# Fitting a helical minibinder to a pentatricopeptide repeat protein

The target is a pentatricopeptide repeat-containing protein from rosids, part of a family of helical proteins known for binding RNA.

Target sequence, possibly a single domain: MYSQCGSVEGLIRVFGEMPDRNVLTWMALVNGLPVHGRIQEALRVSNEMRESGLRPDHITFCGVLVACSHGGLVAEGWQVFDRIENEYCMEPTVEHYGCMVDLIGRAGLIKETFEFVEKMPIRPNAVIWRTLLGES

The starting design, a 64-residue minibinder: SLAAIAAAYFVRLKRLYERNPGVANDPEFAALFRILRRLAVAVLAQEARRQRRRRRGRGHHHSQ

This is the structural model for those sequences.
């Protein structure tokens, strides 16, 4: 696993040389490329994973959303976030919600950020929402 | 707590924005909104770590 060691070129080389690419290799690349600033490559690898029929897990979706957040790719981020529930029938995790808040907040989408935070179904935020909405 | 601080920021900034959306162009509001974003992300990251620990430590009990 090379993504955390800063040797992303080594990871890409191993990926390209593997006769059978498995989910773990795809995940390592999707999560490693954004850390090294290679946002478009991370999205390309993610799309290749999708097109090959592999089912991403929650960690892989997190890597893609991180890439979108770093790249300011708001529309792409929304598409990916929507796929979690609607294409793959998974529930977005707290990490996925965090990535979306970061993405739309960085983009200056103030109203959308407030609305998104108000509507997220996160247990700690349920306490926050009772406070924010003035419920007695 | 971090969640309580984030909630306080959210309430204040949301109210300011609703009363006058033009504050979005105020550099002081923009700075406070960036702080709110960082706090919200931090709260969500903290909760994500808590949920992962609970899931991995299924045999773990509350006494910890």
């Amino acid at each position: 696993m090379y993504s955390q060691c800063g040797s992303v070129e080594g990871l890409i080389r191993v990926f390209g040389e593997m006769p059978d690419r498995n989910v773990l290799t795809w995940m390592a690349l999707v999560n490693g490329l954004p850390v090294h600033g290679r946002i478009q490559e991370a999205l390309r690898v993610s799309n290749e994973m999708r097109e090959s029929g592999l089912r991403p897990d929650h960690i892989t979706f997190c890597g893609v959303l991180v890439a979108c957040s770093h790249g300011g790719l708001v529309a792409e981020g929304w598409q990916v976030f929507d796929r979690i529930e609607n294409e793959y029938c998974m529930e977005p995790t707290v990490e996925h919600y965090g990535c979306m808040v970061d993405l739309i907040g960085r983009a200056g989408l103030i109203k959308e950020t407030f609305e998104f935070v108000e509507k997220m179904p996160i247990r700690p935020n349920a306490v926050i929402w009772r406070t924010l909405l003035g419920e007695s | 707590s971090l969640a309580a601080i984030a909630a306080a920021y959210f309430v204040r900034l949301k109210r300011l924005y609703e009363r006058n959306p033009g504050v979005a162009n105020d550099p002081e509001f923009a700075a406070l909104f960036r702080i709110l974003r960082r706090l919200a992300v931090a709260v969500l990251a903290q909760e994500a770590r808590r949920q992962r620990r609970r899931r991995r430590g299924r045999g773990h009990h509350h006494s910890q």

The site spans several target helices and their connecting loops. It mixes hydrophobic residues, including V94, V101, I110, F114, V117 and W129, with the acidic E95, D102 and E118. The binder meets it mainly through its first and third helices. Below, residues numbered above 90 belong to the target, and all others to the binder.

Every structure and binding outcome here comes from a computed model, with nothing measured. Each mutant is compared with the reference, the best design up to that point.

## 1. What happens when two phenylalanines become isoleucines?

F10I/F33I changes F10, which rests on the target's F114, V117, E118 and L132, and F33, which lies against G105, I110, T113 and F114. The mutant ranks far lower, and no reliable binding pose emerges. Isoleucine may be too short to replace a broad ring, though either substitution could be responsible.

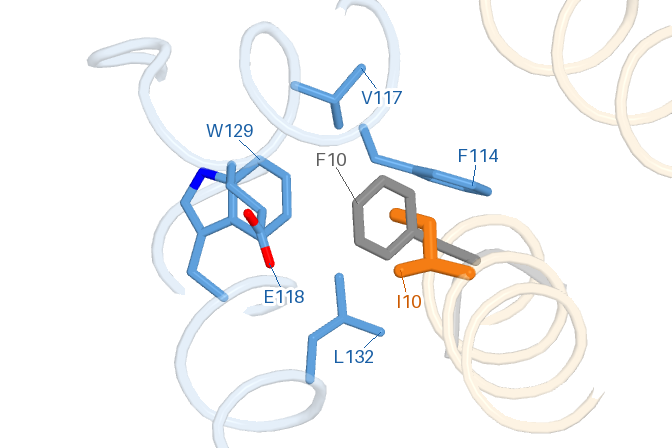
F10I overlaid on the reference pose near F114, V117 and L132, with the old side chain gray, the new one orange and target residues blue. Here and below, any dashes link polar atoms that lie close in one sampled model; the text follows the consensus of the predictions, so the two can differ.

## 2. How does valine compare with lysine at 14?

K14V replaces a helix 1 lysine that leans on F114 and forms a salt bridge with E118. Predicted binding is much weaker, and the pose becomes uncertain. Valine has neither the charge nor the reach, so it probably gives up both interactions.

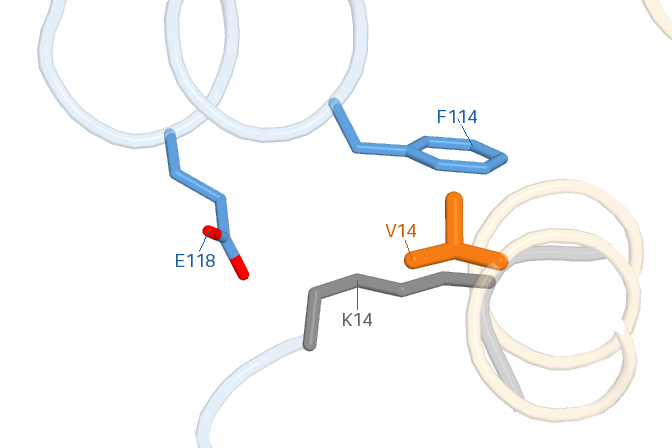
K14V overlaid on the reference pose, beside F114 and E118.

## 3. What do two conservative swaps do?

L13I/E47D alters L13, which grazes F114, and E47, which sits against V94. Together they are expected to hurt badly, leaving no trustworthy pose. Aspartate is shorter than glutamate, and both new residues favor helices less than the old ones, but their effects cannot be separated.

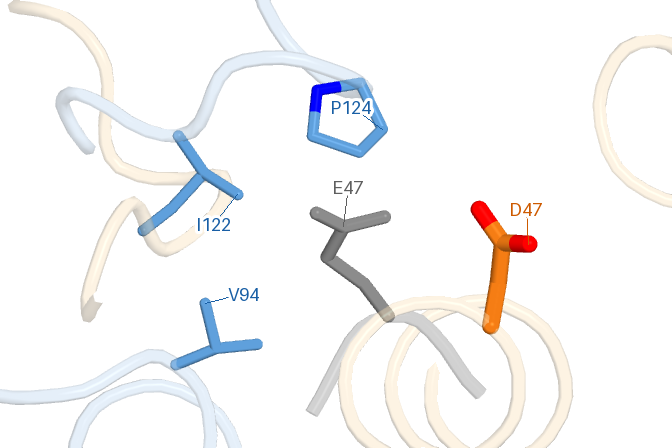
E47D overlaid on the reference pose, with V94, I122 and P124.

## 4. How does arginine fare near E95?

A48R puts a long, positive side chain where a helix 3 alanine meets V94 and E95. It ranks far below the reference, with no dependable placement. Despite the nearby acid, the helix may lie too close to the target here to accommodate arginine.

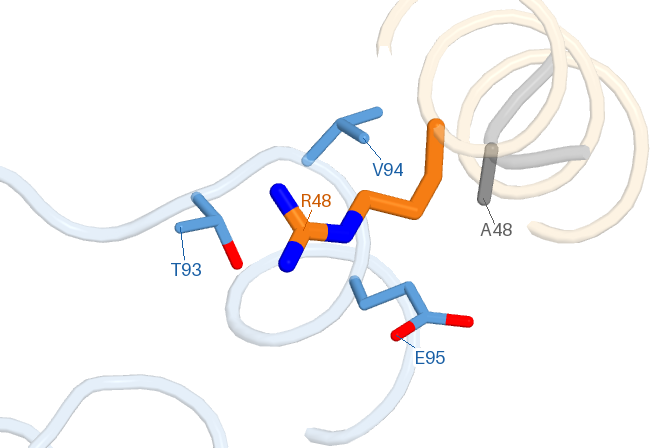
A48R with the target's T93, V94 and E95.

## 5. What does tyrosine do at 44?

L44Y changes a leucine nestled among V94, G98, M120 and I122. This mutant is predicted to bind far more weakly, and its position on the target is unresolved. One plausible cost is pushing a polar hydroxyl into a largely nonpolar patch.

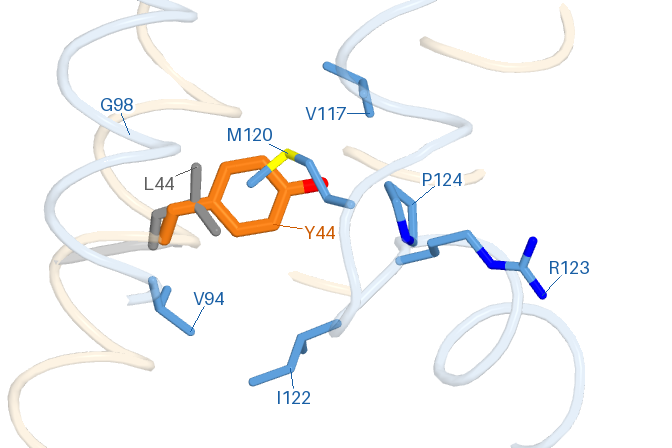
L44Y among V94, G98, M120, I122 and P124.

## 6. What if both helices gain a larger side chain?

F10W/A48R enlarges the ring that contacts F114, V117, E118 and L132, and again replaces the alanine beside V94 and E95. The pair ranks much lower, without a convincing pose. A48R does that alone, so we learn little about tryptophan.

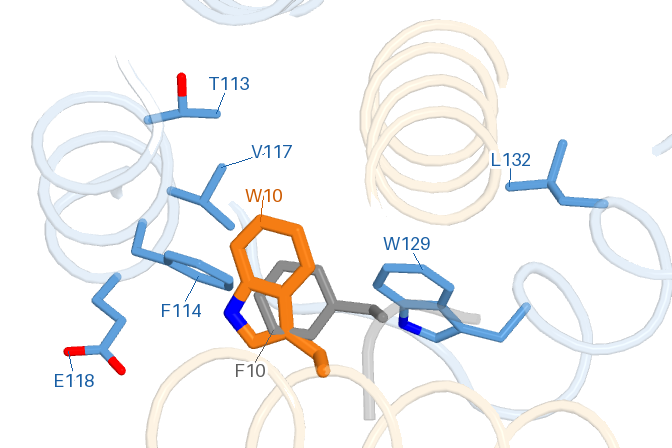
F10W with F114, V117, E118, W129 and L132.

## 7. How does arginine compare with glutamine at 51?

Q51R replaces a glutamine late in helix 3 that only brushes V94. The mutant is predicted to bind more tightly and becomes the reference. R51 now rests against V94, although L44 loses its contact with I122. No new salt bridge appears, so the gain may come from the hydrocarbon stem of arginine covering the valine.

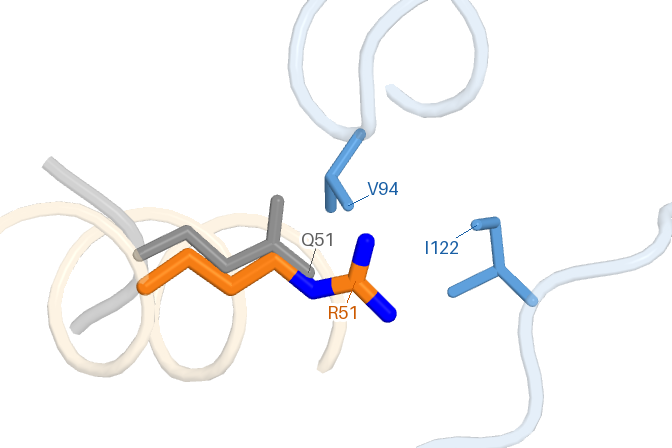
Q51R beside the target's V94 and I122.

## 8. What happens with a ring at 24 and an acid at 33?

A24F/F33D changes A24, in helix 2 at the fringe of I110, and F33, which covers G105, I110, T113 and F114. The ranking drops steeply, and no clear pose remains. A charge on that hydrophobic surface is a likely cause, though crowding by F24 could contribute.

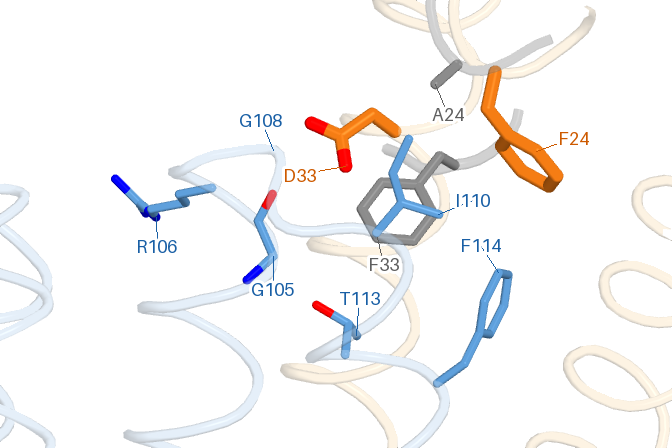
F33D and A24F overlaid on the reference pose, near G105, I110, T113 and F114.

## 9. What comes of enlarging two alanines?

A6L/A40Y adds bulk at A6, which just reaches W129, and A40, which just reaches V101. Binding is predicted to be far weaker, with no well-defined complex. One or both side chains may exceed the space available.

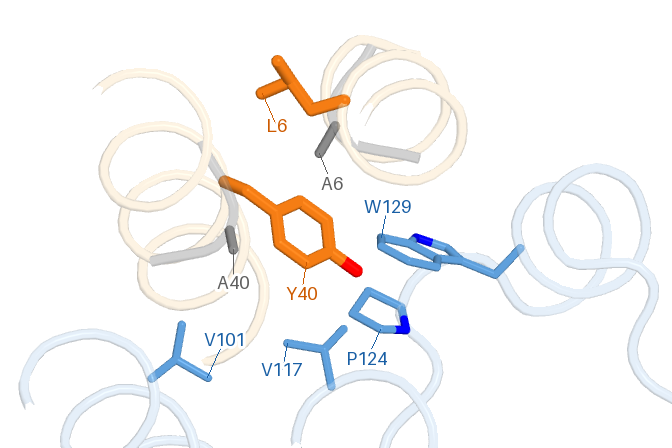
A40Y and A6L overlaid on the reference pose, with V101, V117, P124 and W129.

## 10. How does a polar residue fare beside D102?

V41N replaces a helix 3 valine that presses against D102. The substitution is expected to hurt considerably, and the pose is unreliable. Asparagine could in principle hydrogen-bond to the acid, but valine's close nonpolar fit may matter more, and asparagine is a poor helix former.

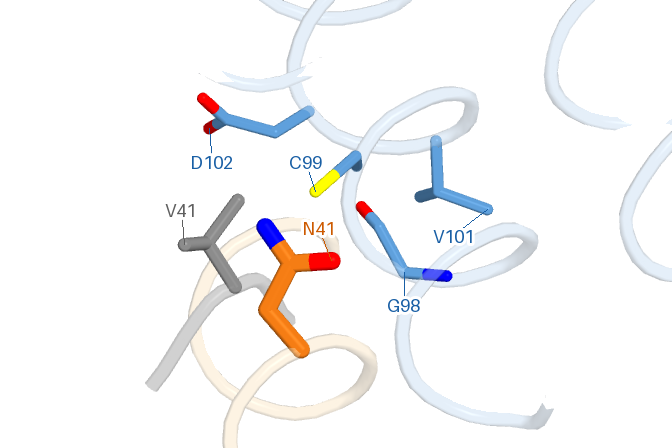
V41N with G98, C99, V101 and D102.

## 11. What does a charge reversal at 28 do?

E28R changes a helix 3 glutamate that has no consistent contact with the target. The mutant ranks far lower. R28 makes no lasting contact either, so the interface contacts do not explain the result.

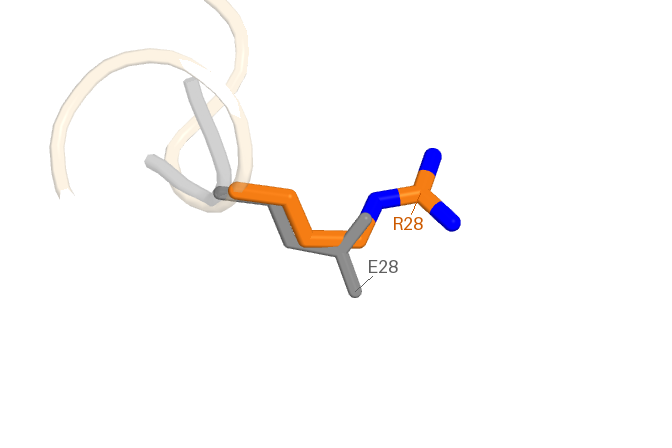
E28R, with no target residue close enough to draw.

## 12. What about substitutions in helix 3 and the tail?

A30R/H60G changes a helical alanine and a loop histidine, neither in regular contact with the target. The ranking stays about level, and the reference is kept. Both new residues also stay clear of the interface, which may be why the pair is tolerated.

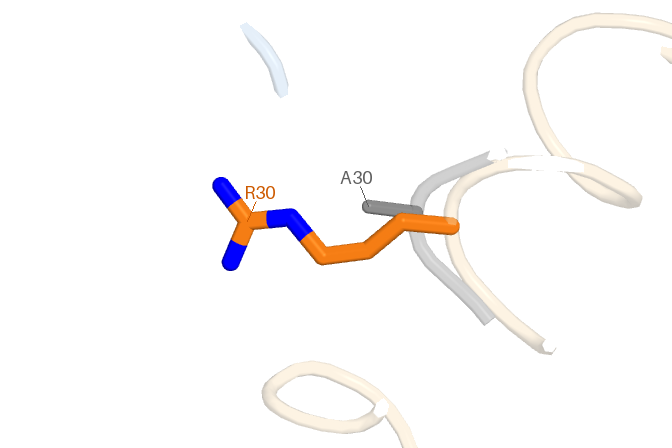
A30R, with no target residue within drawing range.

## 13. What does phenylalanine do at 44?

L44F replaces the leucine that now contacts V94, G98, V101 and M120. Predicted binding is essentially unchanged, so L44 stays. F44 keeps those partners and adds P124, but F10 loses E118 and L133, and L36 loses F114. These changes may offset each other. Since a ring can fit, the hydroxyl looks like the trouble with L44Y, although that mutant predates R51.

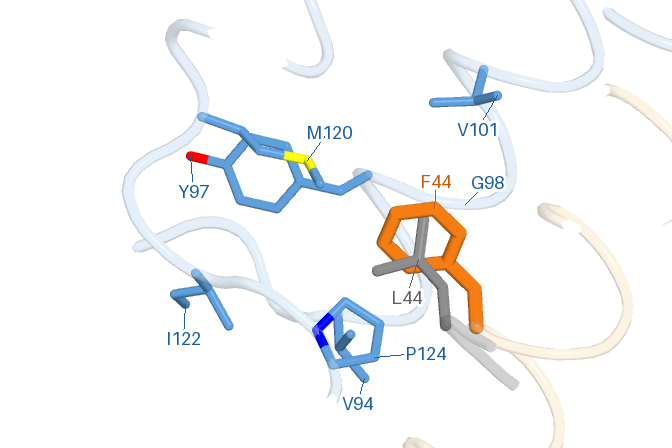
L44F among V94, G98, V101, M120 and P124.

## 14. How do other aromatics compare at 10 and 33?

F10W/F33Y changes F10, now against F114, V117, E118, W129 and L133, and F33, still on G105, I110, T113 and F114. This pair ranks far lower and yields no credible pose. Extra bulk or a new polar group may disturb a snug fit at either position.

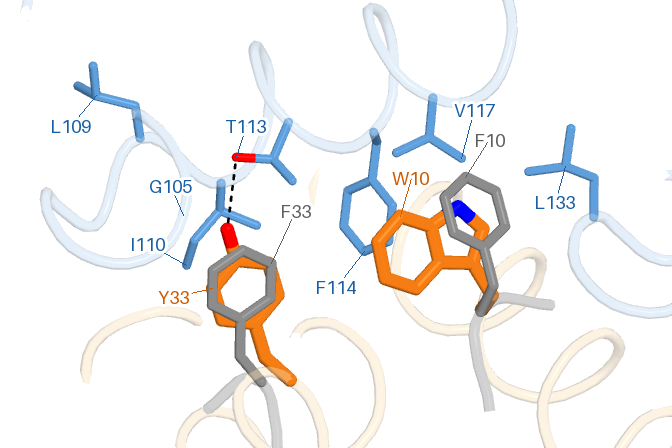
F10W and F33Y with G105, I110, T113, F114, V117 and L133.

## 15. What happens when L36 is shortened?

L36V trims a helix 3 leucine that touches F114. Much weaker binding is predicted, and the binder cannot be placed with confidence. Valine may fall short of the target's ring, and its branching near the backbone suits a helix less well.

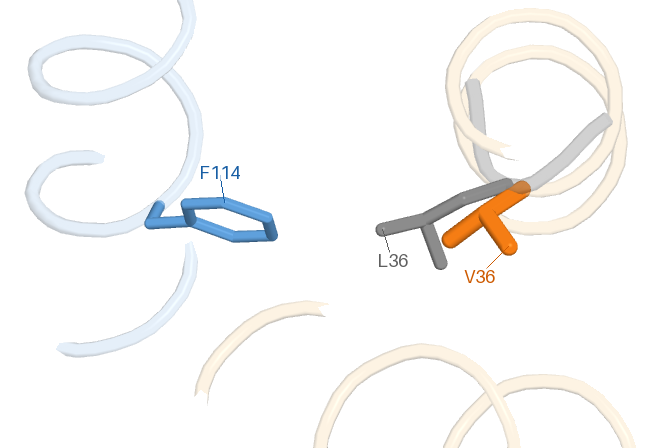
L36V beside the target's F114.

## 16. What does proline do at 13?

L13P replaces a helix 1 leucine that rests on F114 in this reference. It ranks much lower, with the pose in doubt. Proline lacks a backbone hydrogen-bond donor and probably distorts the helix carrying F10, K14 and Y17.

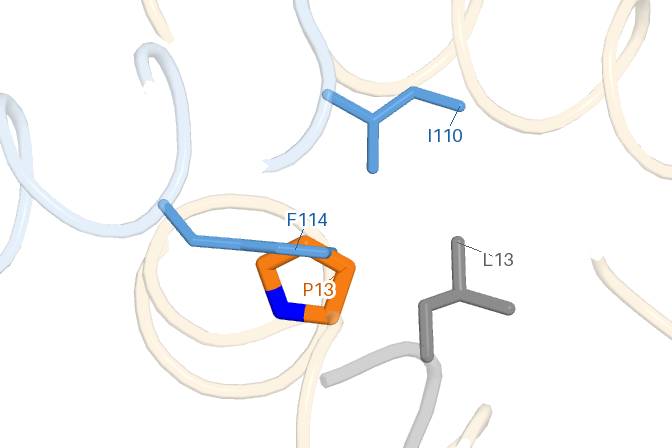
L13P overlaid on the reference pose, with I110 and F114.

## 17. How do lysine at 10 and valine at 51 work together?

F10K/R51V replaces the ring that contacts F114, V117, E118, W129 and L133, plus the arginine on V94. The combination is expected to hurt greatly, and gives no dependable pose. Lysine brings charge into a mostly hydrophobic cluster and valine has less reach than arginine, so both could contribute.

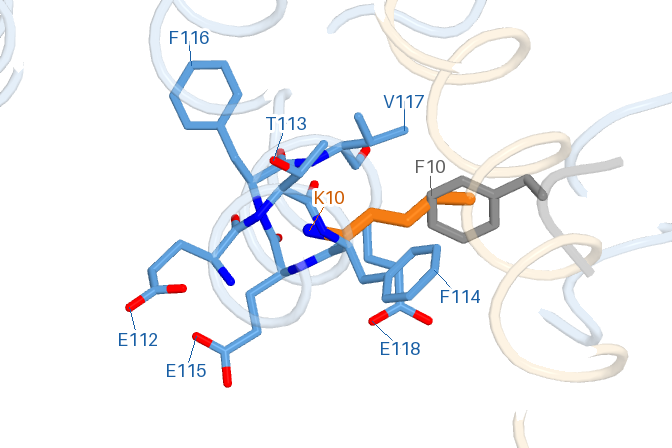
F10K overlaid on the reference pose, near F114, V117 and E118.

## 18. What about asparagine at 35 and leucine at 40?

I35N/A40L changes two helix 3 residues: I35, which has no persistent target contact, and A40, which skims V101. The mutant is predicted to bind far more tightly and becomes the reference.

L40 fits against V101, V117 and W129, while N35 stays off the target. Elsewhere, A3 gains a backbone hydrogen bond to W129, R51 reaches I122, and L36 loses F114. Leucine plausibly fills a hydrophobic gap that alanine leaves open, perhaps one too tight for the tyrosine in mutant 9. Neither substitution is tested alone, however, so the gain belongs to the pair.

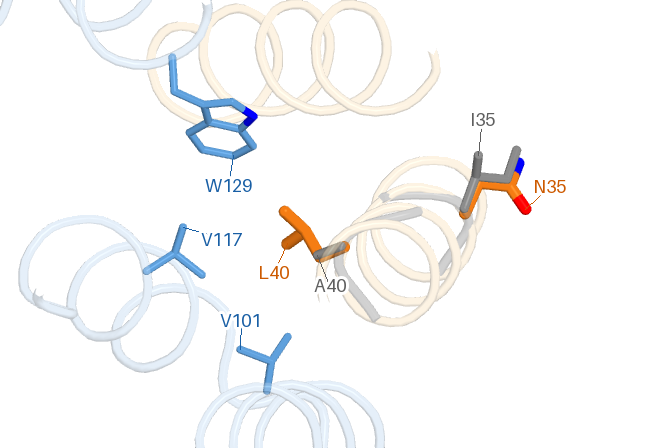
A40L and I35N, with the target's V101, V117 and W129.

## 19. How does asparagine compare with phenylalanine at 10?

F10N puts a small polar residue in place of the ring touching F114, V117, E118, W129 and L133. It ranks far lower, with no secure pose. As the only mutant changing F10 alone, it is the clearest sign that this position needs a substantial hydrophobic side chain.

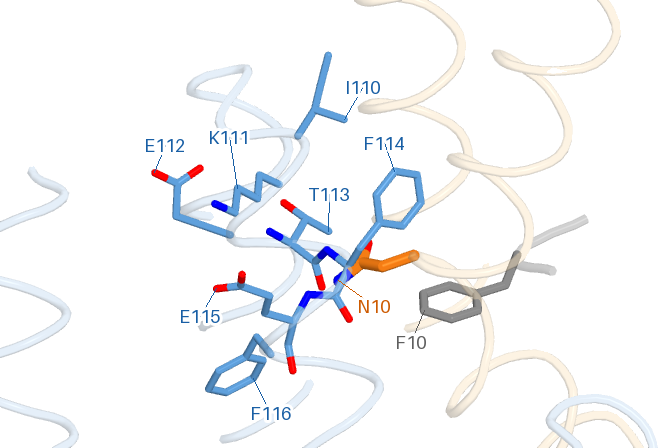
F10N overlaid on the reference pose, near I110, T113 and F114.

## What does this target want from a binder?

The best design is mutant 18, carrying I35N/A40L/Q51R. It ranks far above the start, and its interface is predicted with confidence.

Final sequence: SLAAIAAAYFVRLKRLYERNPGVANDPEFAALFRNLRRLLVAVLAQEARRRRRRRRGRGHHHSQ

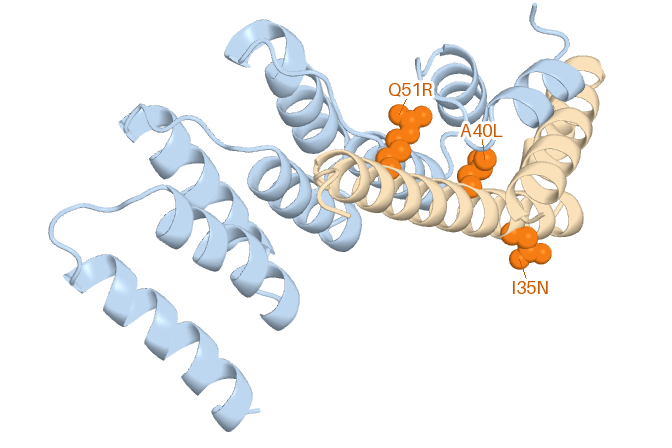
The final complex, with the target pale blue, the binder pale orange and side chains that differ from the start as orange spheres.

The predictions favor a hydrophobic core built around the target's F114, V117 and W129. F10 and F33 supply broad rings, with L13 and Y17 also meeting F114. Leucine at 40 links V101, V117 and W129, though its benefit is seen only alongside N35. Position 44 takes leucine or phenylalanine, and 36 and 41 do better with their original leucine and valine.

Around that core, the models favor long, positive side chains: K14 paired with E118, and R51 lying over V94 and I122. R37 and R52 form salt bridges with D102 and E95, but neither is tested by substitution.

The predictions argue against polar residues at 10 and 41, tyrosine at 44, arginine in place of the small A48, and proline at 13. Even positions off the interface deserve care, as E28R shows.